# An antibody Fv against a bacterial PC4 domain protein

The target was a bacterial transcriptional coactivator p15 (PC4) C-terminal domain-containing protein.

Target sequence: MLIGKMNRGNRERLMVTVENVKGTKVIDLRVYNVMHDGELQATPAGVSLGADQIDTIIDLLKEAKKKVGERI

Starting Fv, with heavy chain (HC) and light chain (LC) each numbered sequentially: VH: QVQLVQSGAEVQKPGASVKVSCKASGYSFTNLDINWVRQATGQGLEWMGWMSGFDGKTGYAQKFQGRVTLTRNTSISTAYMELTSLRSEDTAVYYCATFTEVVRAGEEEGYYWGQGTLVTVSS VL: DIQLTQSPSSLSASVGDSVTITCRASQGIYDDLAWYQQRPGKVPEVLIYAADKLKSGVPSRFSGSGSGTDFTLTISSLQPEDVATYYCQKTFDSPYTFGQGTRLEIK

Modelled complex:
């Protein structure tokens, strides 16, 4: 199930999906390519996260956002 | 609501340069890319190039490479397009536009256009 | 570079007719295609995004279909206000290439 997509240029996109793997839901963050025939193809560049990891990754991303905005 | 407001019409001589401004409002200026598109009278739409909202990197259509320069002033939420070595075939309406970079399932893609700026190149 | 070729370049039809405009991409673009309407003297406006999704506020007589390289805009029950030039555009990431346009006139 697609949750959303982000532009990455160069015929790529980052896609966030919810997948059911043998009765367990996982969150997949993955780079997809638009192939020359127009099909999307998943790449090895991505991670799958269990539902129990979601709150943790959100908190880590919020902290990373703060660090990116800090002046050096 | 996203709005893009462009500078007024320009008349230029061949060989001159023109700089069109595009002031953005209704969103954080650095969240979206700005694209530039032109249309000569009675002709089709031509994509000219874009500038990243995040870091200001640019990309240009091959036809315009070397003659167009995109810049911005983030403190006033304004993008600029400069076209040099003007010729009569550069007479056109020039648009700034912003297009969706992130799409959530079930959300509409955003397509926001400035009102256009007529640039006339005549001797 | 990706090129978009529209067909036909122009057409003339009567009120109430159904018309079809096609757009072919030189290489596959998935569903990254929008259809625009540009009325004389106006800025272009999006009708269809993501190949087949109707933008809110657009009449349901407009519809889009296709994926990959071949895309279609259909206007059913043509109305007088549909006199315009129609463009396809590759979307989502650069380049944001446009088709050459299709001029629609009412007899």
């Amino acid at each position: 199930m697609l949750i959303g997509k982000m532009n990455r240029g160069n015929r790529e996109r980052l896609m966030v999906t919810v997948e059911n793997v043998k009765g367990t839901k996982v969150i997949d963050l993955r780079v997809y390519n638009v192939m020359h025939d127009g099909e999307l193809q998943a790449t090895p560049a991505g991670v799958s996260l269990g539902a129990d990891q979601i709150d943790t990754i959100i908190d880590l991303l919020k902290e990373a956002k703060k660090k990116v905005g800090e002046r050096i | 609501q996203v709005q893009l407001v462009q500078s007024g019409a320009e008349v230029q001589k061949p060989g001159a340069s023109v700089k069109v401004s595009c002031k953005a409002s209704g969103y954080s200026f650095t969240n979206l890319d700005i694209n530039w598109v032109r249309q000569a009278t009675g002709q089709g739409l031509e994509w000219m190039g874009w500038m990243s909202g995040f870091d200001g990197k640019t990309g240009y259509a091959q036809k315009f490479q070397g003659r167009v320069t995109l810049t911005r002033n983030t403190s006033i939420s304004t993008a600029y397009m400069e076209l040099t070595s003007l010729r009569s075939e550069d007479t056109a309406v020039y648009y700034c536009a912003t297009f969706t970079e992130v799409v959530r399932a079930g959300e509409e893609e955003g397509y926001y256009w400035g009102q256009g700026t007529l640039v006339t190149v005549s001797s | 570079d990706i090129q978009l070729t529209q067909s036909p370049s122009s057409l003339s039809a009567s009120v109430g007719d159904s018309v079809t405009i096609t757009c072919r991409a030189s290489q596959g673009i998935y569903d990254d295609l929008a259809w625009y309407q540009q009325r004389p003297g106006k800025v272009p406006e999006v009708l269809i995004y993501a190949a087949d999704k109707l933008k809110s506020g657009v009449p349901s007589r407009f519809s889009g279909s296709g994926s990959g390289t071949d895309f279609t805009l259909t206007i059913s029950s043509l109305q007088p206000e549909d006199v315009a030039t129609y463009y396809c555009q590759k979307t989502f990431d650069s380049p944001y290439t446009f088709g050459q346009g299709t001029r629609l006139e009412i007899k």

Nothing here was measured: every structure was computed, and every statement about binding was inferred from those predictions.

## The light-chain aromatics and the CDR-H3 strand

We began with HC R104I and LC Q27F, Y30I and F92W, which together scored far below the starting design. LC Tyr30 had rested against target Val34 and Leu40, with a backbone hydrogen bond to Gly38. LC Phe92 had lain across target Lys5, Met6, Asn7 and Arg13, its backbone bonded to Asn7. LC Gln27 had hydrogen-bonded to target Arg11 and His36, while HC Arg104 only grazed the target. The variant had no reliable placement, so its contacts could not be read. Reshaping both aromatic patches at once may have been too much.

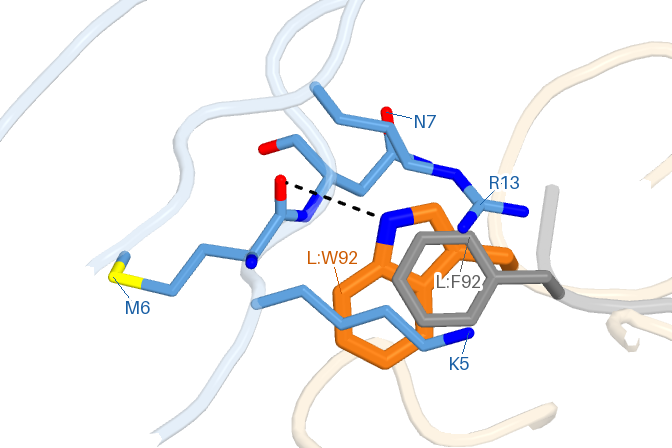
LC F92W near target Lys5, Met6, Asn7 and Arg13, with the old side chain gray, the new one orange and target residues blue. Throughout, dashed lines are the polar contacts of just the one model drawn; the text counts only contacts that most of the models share.

Round 2 paired HC V102I with LC K55A, and predicted affinity decreased. Isoleucine sat against target Met6 just as valine had, and LC position 55, in CDR-L2, made no lasting contact either way. Elsewhere, LC Asp93 lost its hydrogen bond to the backbone of target Arg11. The extra methyl group might have nudged the fit, but the contacts left the cause unclear.

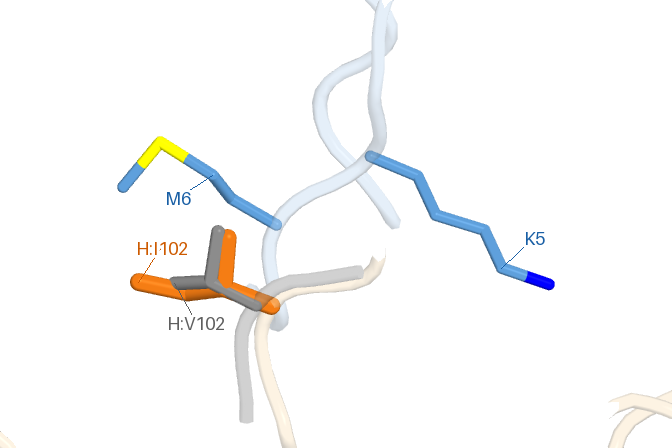
HC V102I beside target Lys5 and Met6.

In round 3, HC R104Y with LC D32G was computed to be strongly unfavorable. HC Arg104 had merely brushed target Ile3 and Gly4, but LC Asp32, in CDR-L1, had formed a salt bridge with target Arg13. Glycine offers no charge and makes a loop more flexible. That made the missing acid the likelier culprit, although the variant gave no dependable pose to check.

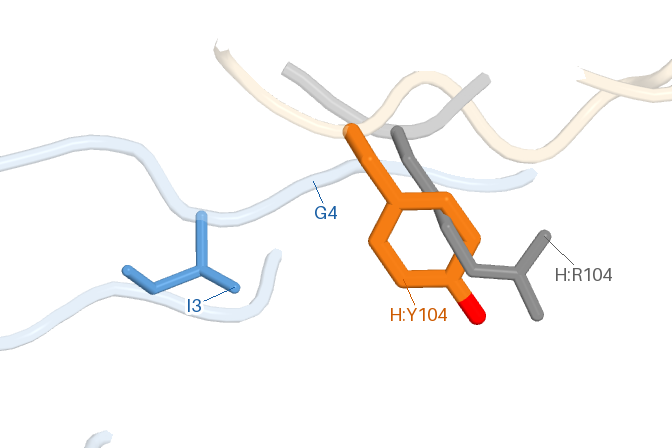
HC R104Y beside target Ile3 and Gly4.

Next came HC Y111E and LC Y30N, predicted to be severely damaging, with no settled binding mode. A small, polar asparagine would be a poor substitute for a ring covering the hydrophobic target Val34 and Leu40. HC Tyr111 had no stable target contact, though a new charge there could have disturbed CDR-H3.

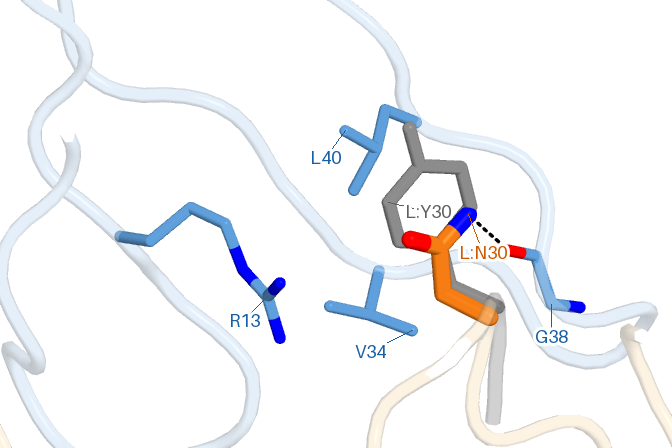
LC Y30N with target Arg13, Val34, Gly38 and Leu40.

Round 5 combined HC D55R with HC V102I and scored far below the current lead, still the starting design. The model could no longer place the Fv with confidence. HC Asp55, in CDR-H2, had not engaged the target, and HC Val102 had leaned on target Met6. Reversing a charge might be costly near a target face rich in arginine and lysine, but isoleucine had now appeared in two losing pairs as well.

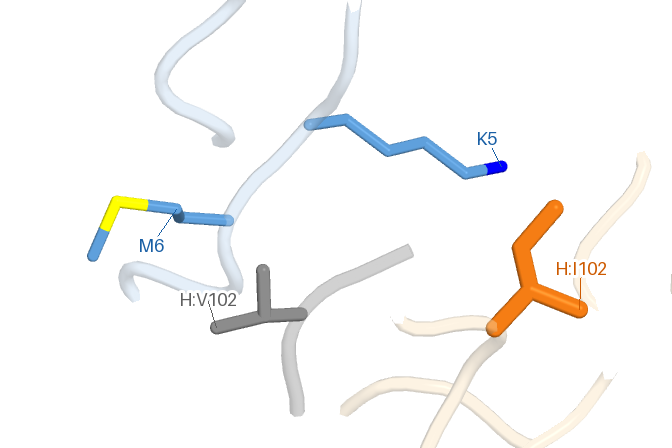
HC V102I near target Lys5 and Met6, overlaid on the earlier design's pose.

## CDR-L1, CDR-L3 and the target loops

With HC V103F and LC Q27R, G28D and F92H in round 6, predicted affinity decreased sharply, and no trustworthy pose remained. HC Val103 had lain against target Lys5 and paired with its backbone. LC Gly28 had used its own backbone to bond with target Arg11 and His36, both in loops. Such a close approach may leave little room for a side chain. Arginine at LC 27 also risked repelling target Arg11, and histidine at LC 92 offered a smaller, more polar ring.

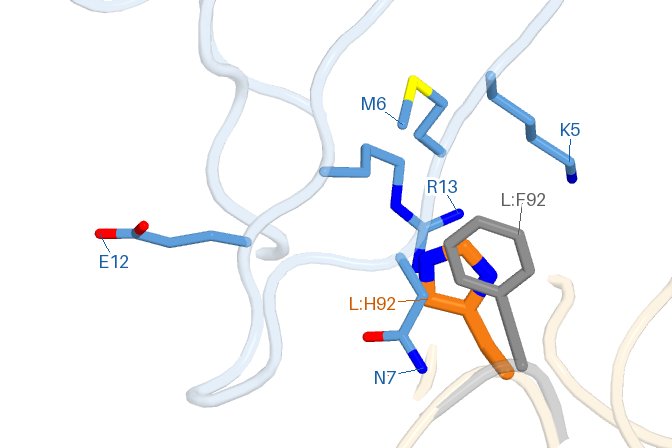
LC F92H near target Lys5, Met6, Asn7, Glu12 and Arg13, overlaid on the earlier design's pose.

Round 7 brought HC V102L and R104K with LC Y30F and D93H, a set computed to be highly unfavorable. Most of these looked conservative: leucine kept a hydrophobe for target Met6, lysine kept the charge, and phenylalanine kept a ring for target Val34 and Leu40. Histidine was the larger departure, since LC Asp93 had fitted against target Gly9 while bonding to the Arg11 backbone. With the placement uncertain, we could not assign the loss to any one mutation.

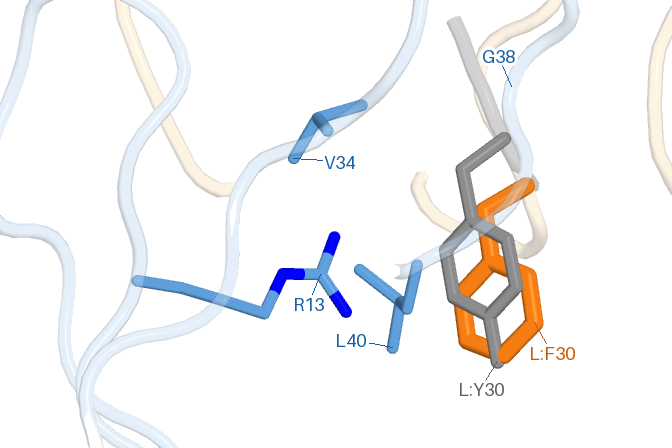
LC Y30F with target Arg13, Val34, Gly38 and Leu40.

The round 8 mutations, LC Q27R, G28R, D93Q and Y96F, scored far below the current lead and yielded no convincing complex. They put adjacent arginines where the LC had bonded to target Arg11 and His36, plausibly adding both repulsion and crowding. Glutamine lengthened the side chain facing target Gly9, while LC Tyr96 had only skimmed target Asn7.

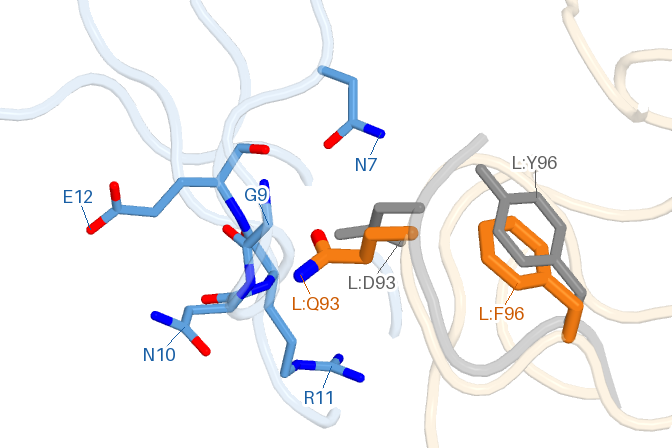
LC D93Q and Y96F near target Asn7, Gly9, Asn10, Arg11 and Glu12, overlaid on the earlier design's pose.

In round 9, LC G28E with LC D31L was predicted to be damaging. Here the Fv adopted a different pose, in which neither new residue held a contact. The backbone bonds from LC Gly28 to target Arg11 and His36 were gone, as was the glancing contact of LC Asp31 with target Lys5. An acid near an arginine might sound attractive, but this site seemed to need the close backbone approach that glycine allows.

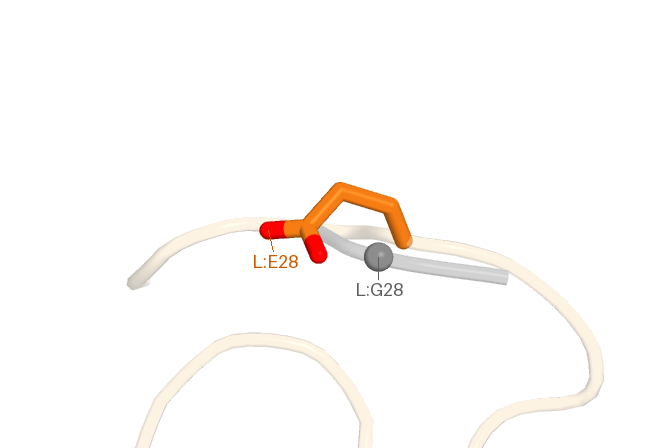
LC G28E, with the old binder overlaid on the new pose and no target residue near enough to draw.

For round 10, with HC E109A and LC D31S, F92M and D93E, predicted affinity decreased steeply. Both HC Glu109 and LC Asp31 had been at the fringe of target Lys5, and their charges were now removed. Methionine replaced the flat LC Phe92 ring with a flexible chain, and glutamate pushed the LC 93 acid farther out. The CDR-L3 changes seemed the likelier cause, though no reliable pose emerged to confirm it.

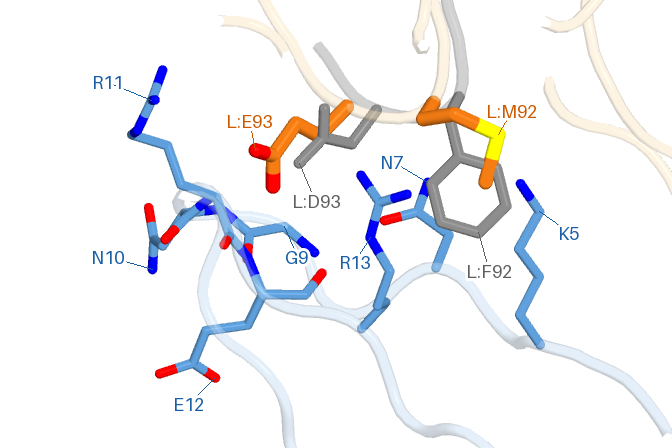
LC F92M and D93E near target Lys5, Asn7, Gly9, Asn10, Arg11, Glu12 and Arg13, overlaid on the earlier design's pose.

## CDR-H3 along the target's first strand

Round 11 introduced HC V103Y and A105L, which scored below the current lead. HC Val103 and Ala105 had paired backbone to backbone with target Lys5 and Ile3, like neighboring strands in a sheet, and nestled against those same residues. Tyrosine and leucine lost these bonds and only grazed the stretch from target Leu2 to Lys5. LC Asp93 also let go of the target Arg11 backbone. The larger side chains apparently held the strands apart.

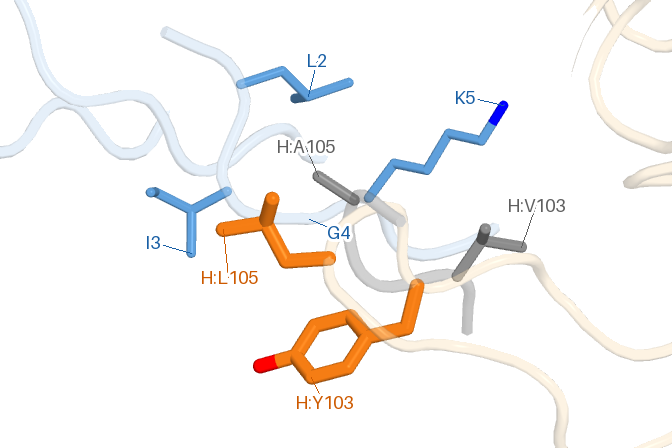
HC V103Y and A105L along target Leu2, Ile3, Gly4 and Lys5.

HC A105H and LC Q27S, in round 12, were predicted to be very damaging and left the Fv without a clear placement. Histidine again added bulk where HC Ala105 had fitted against target Ile3. Serine was probably too short to reach target Arg11 and His36 as LC Gln27 had, so both regions may have suffered.

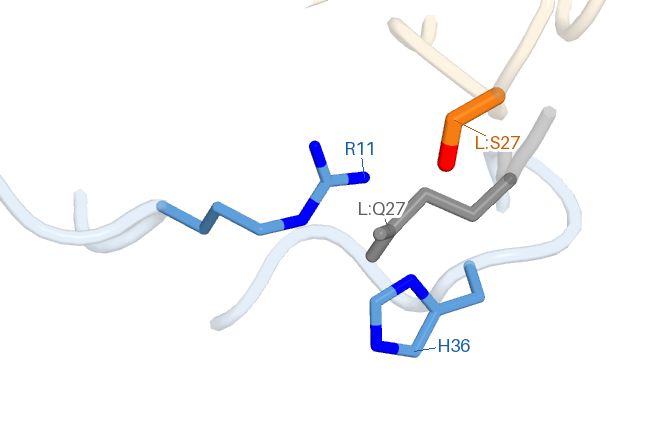
LC Q27S beside target Arg11 and His36.

## Around target Asn7

Round 13 took HC E101Y together with LC G28L, Y30I and F92Y, and was computed to be strongly unfavorable. The backbones of HC Glu101 and LC Phe92 had both bonded to target Asn7, and tyrosines could have crowded that meeting point. The set also gave up the glycine by the target loops and the ring on target Val34 and Leu40. No credible pose was left to separate these effects.

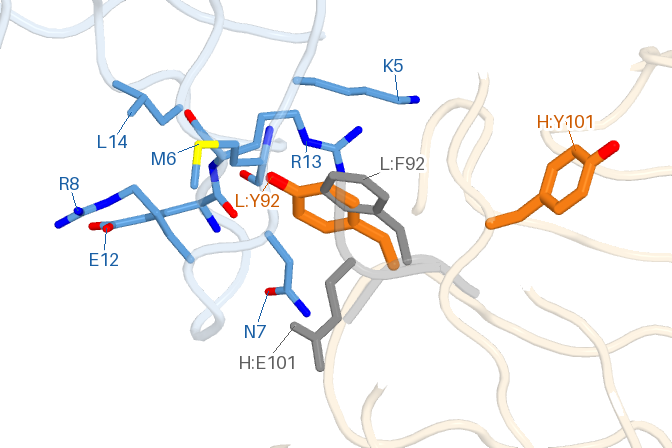
LC F92Y and HC E101Y near target Lys5, Met6, Asn7, Arg8, Glu12, Arg13 and Leu14, overlaid on the earlier design's pose.

In round 14, HC D33Q with LC Q27M, D31N and D93N was predicted to be advantageous, and it became the current lead. LC Met27 lay against target Arg11 and His36, replacing glutamine's hydrogen bonds with packing. LC Asn93 gave up aspartate's contacts with target Gly9 and Arg11 and hydrogen-bonded to Asn7 instead. An amide can donate as well as accept, which may suit that partner. HC Gln33, in CDR-H1, came into light contact with target Asn7, and LC Asn31 still brushed target Lys5.

No single mutation could claim the gain. Notice, though, that three acids were neutralized, so a more negative binder was not automatically favored by this basic surface. Nor was the bond from LC 93 to the target Arg11 backbone indispensable.

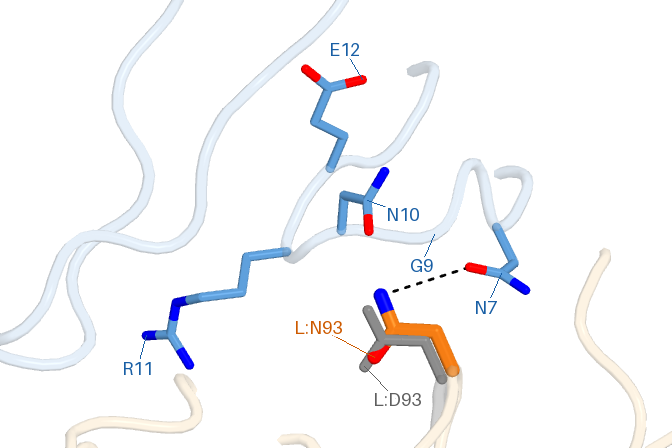
LC D93N with target Asn7, Gly9, Asn10, Arg11 and Glu12.

Round 15 added HC N31S and T100S, and predicted affinity increased, making this the current lead. Neither position, in CDR-H1 and CDR-H3 respectively, held a target contact before or after, so direct contacts did not explain the result. The smaller serines may have let the loops settle differently, particularly next to HC Glu101.

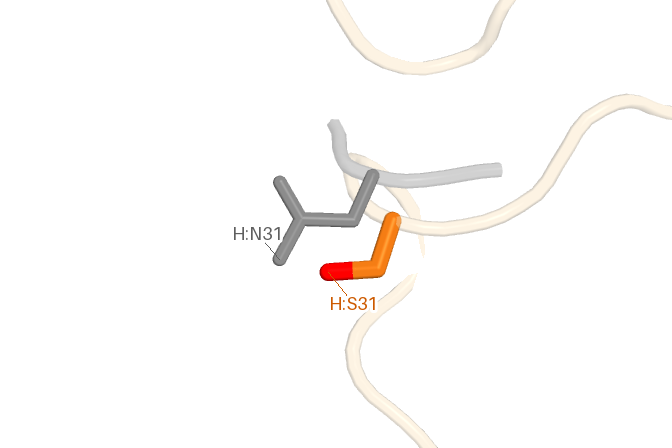
HC N31S, with no target residue near enough to draw.

Round 16 applied HC E101L and LC G28Q, F92I and N93D, and scored far below the current lead, with no dependable pose. In that lead, HC Glu101 packed against target Asn7 and had a further hydrogen bond to it beyond the backbone pairing. LC Asn93 bonded to target Asn7, Arg13 and the Glu12 backbone. Leucine and aspartate could hardly reproduce that network, and the loss of LC Gly28 and the LC Phe92 ring may have compounded the damage.

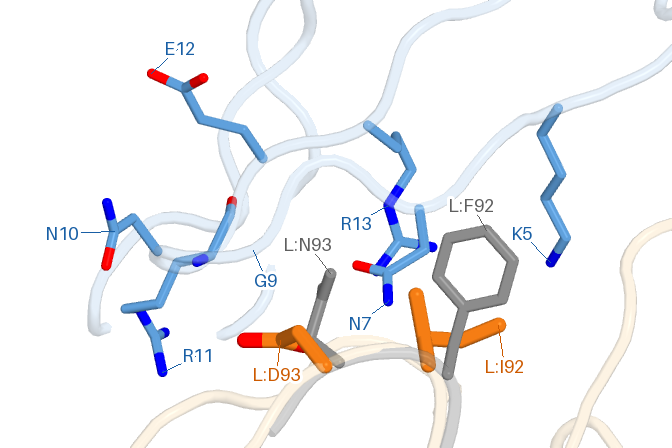
LC F92I and N93D near target Lys5, Asn7, Gly9, Asn10, Arg11, Glu12 and Arg13, overlaid on the earlier design's pose.

## The whole interface

The best design was the one from round 15, carrying HC N31S, D33Q and T100S and LC Q27M, D31N and D93N. It scored far above the start, although its predicted interface was only moderately confident.

Its sequence: VH: QVQLVQSGAEVQKPGASVKVSCKASGYSFTSLQINWVRQATGQGLEWMGWMSGFDGKTGYAQKFQGRVTLTRNTSISTAYMELTSLRSEDTAVYYCATFSEVVRAGEEEGYYWGQGTLVTVSS VL: DIQLTQSPSSLSASVGDSVTITCRASMGIYNDLAWYQQRPGKVPEVLIYAADKLKSGVPSRFSGSGSGTDFTLTISSLQPEDVATYYCQKTFNSPYTFGQGTRLEIK

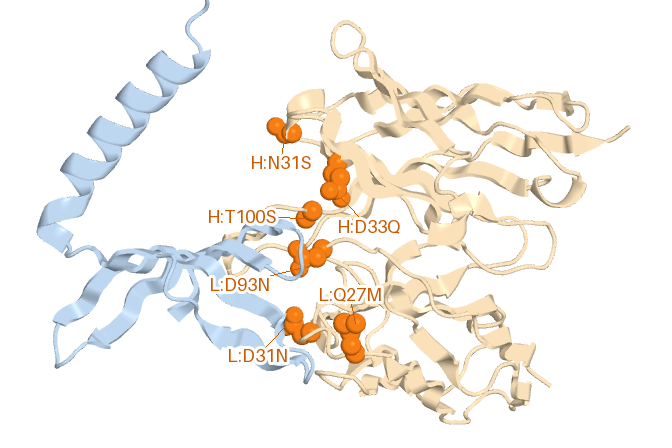
The whole final complex, with the target pale blue, the binder pale orange and side chains that differ from the start as orange spheres.

So what did this target want? Mutations always came in groups, so each preference remained an inference. The predictions favored a CDR-H3 running along the target's first strand, with HC Glu101, Val103 and Ala105 paired to the backbones of target Asn7, Lys5 and Ile3, and HC Val102 against target Met6. Compact side chains suited HC 102, 103 and 105.

On the LC, they favored glycine at 28 for the close approach to target Arg11 and His36, with a long, uncharged methionine at 27. They retained Tyr30 on target Val34 and Leu40, Asp32 opposite target Arg13, and Phe92 across target Lys5 to Asn7 and Arg13. At LC 93, they favored a short amide bonding to target Asn7, Glu12 and Arg13.

The changes to avoid, by these predictions, were added bulk along the paired strand, any side chain at LC 28, arginine facing target Arg11, and loss of the salt bridge or replacement of either aromatic. The predicted gains came from keeping that core and adjusting the residues around it.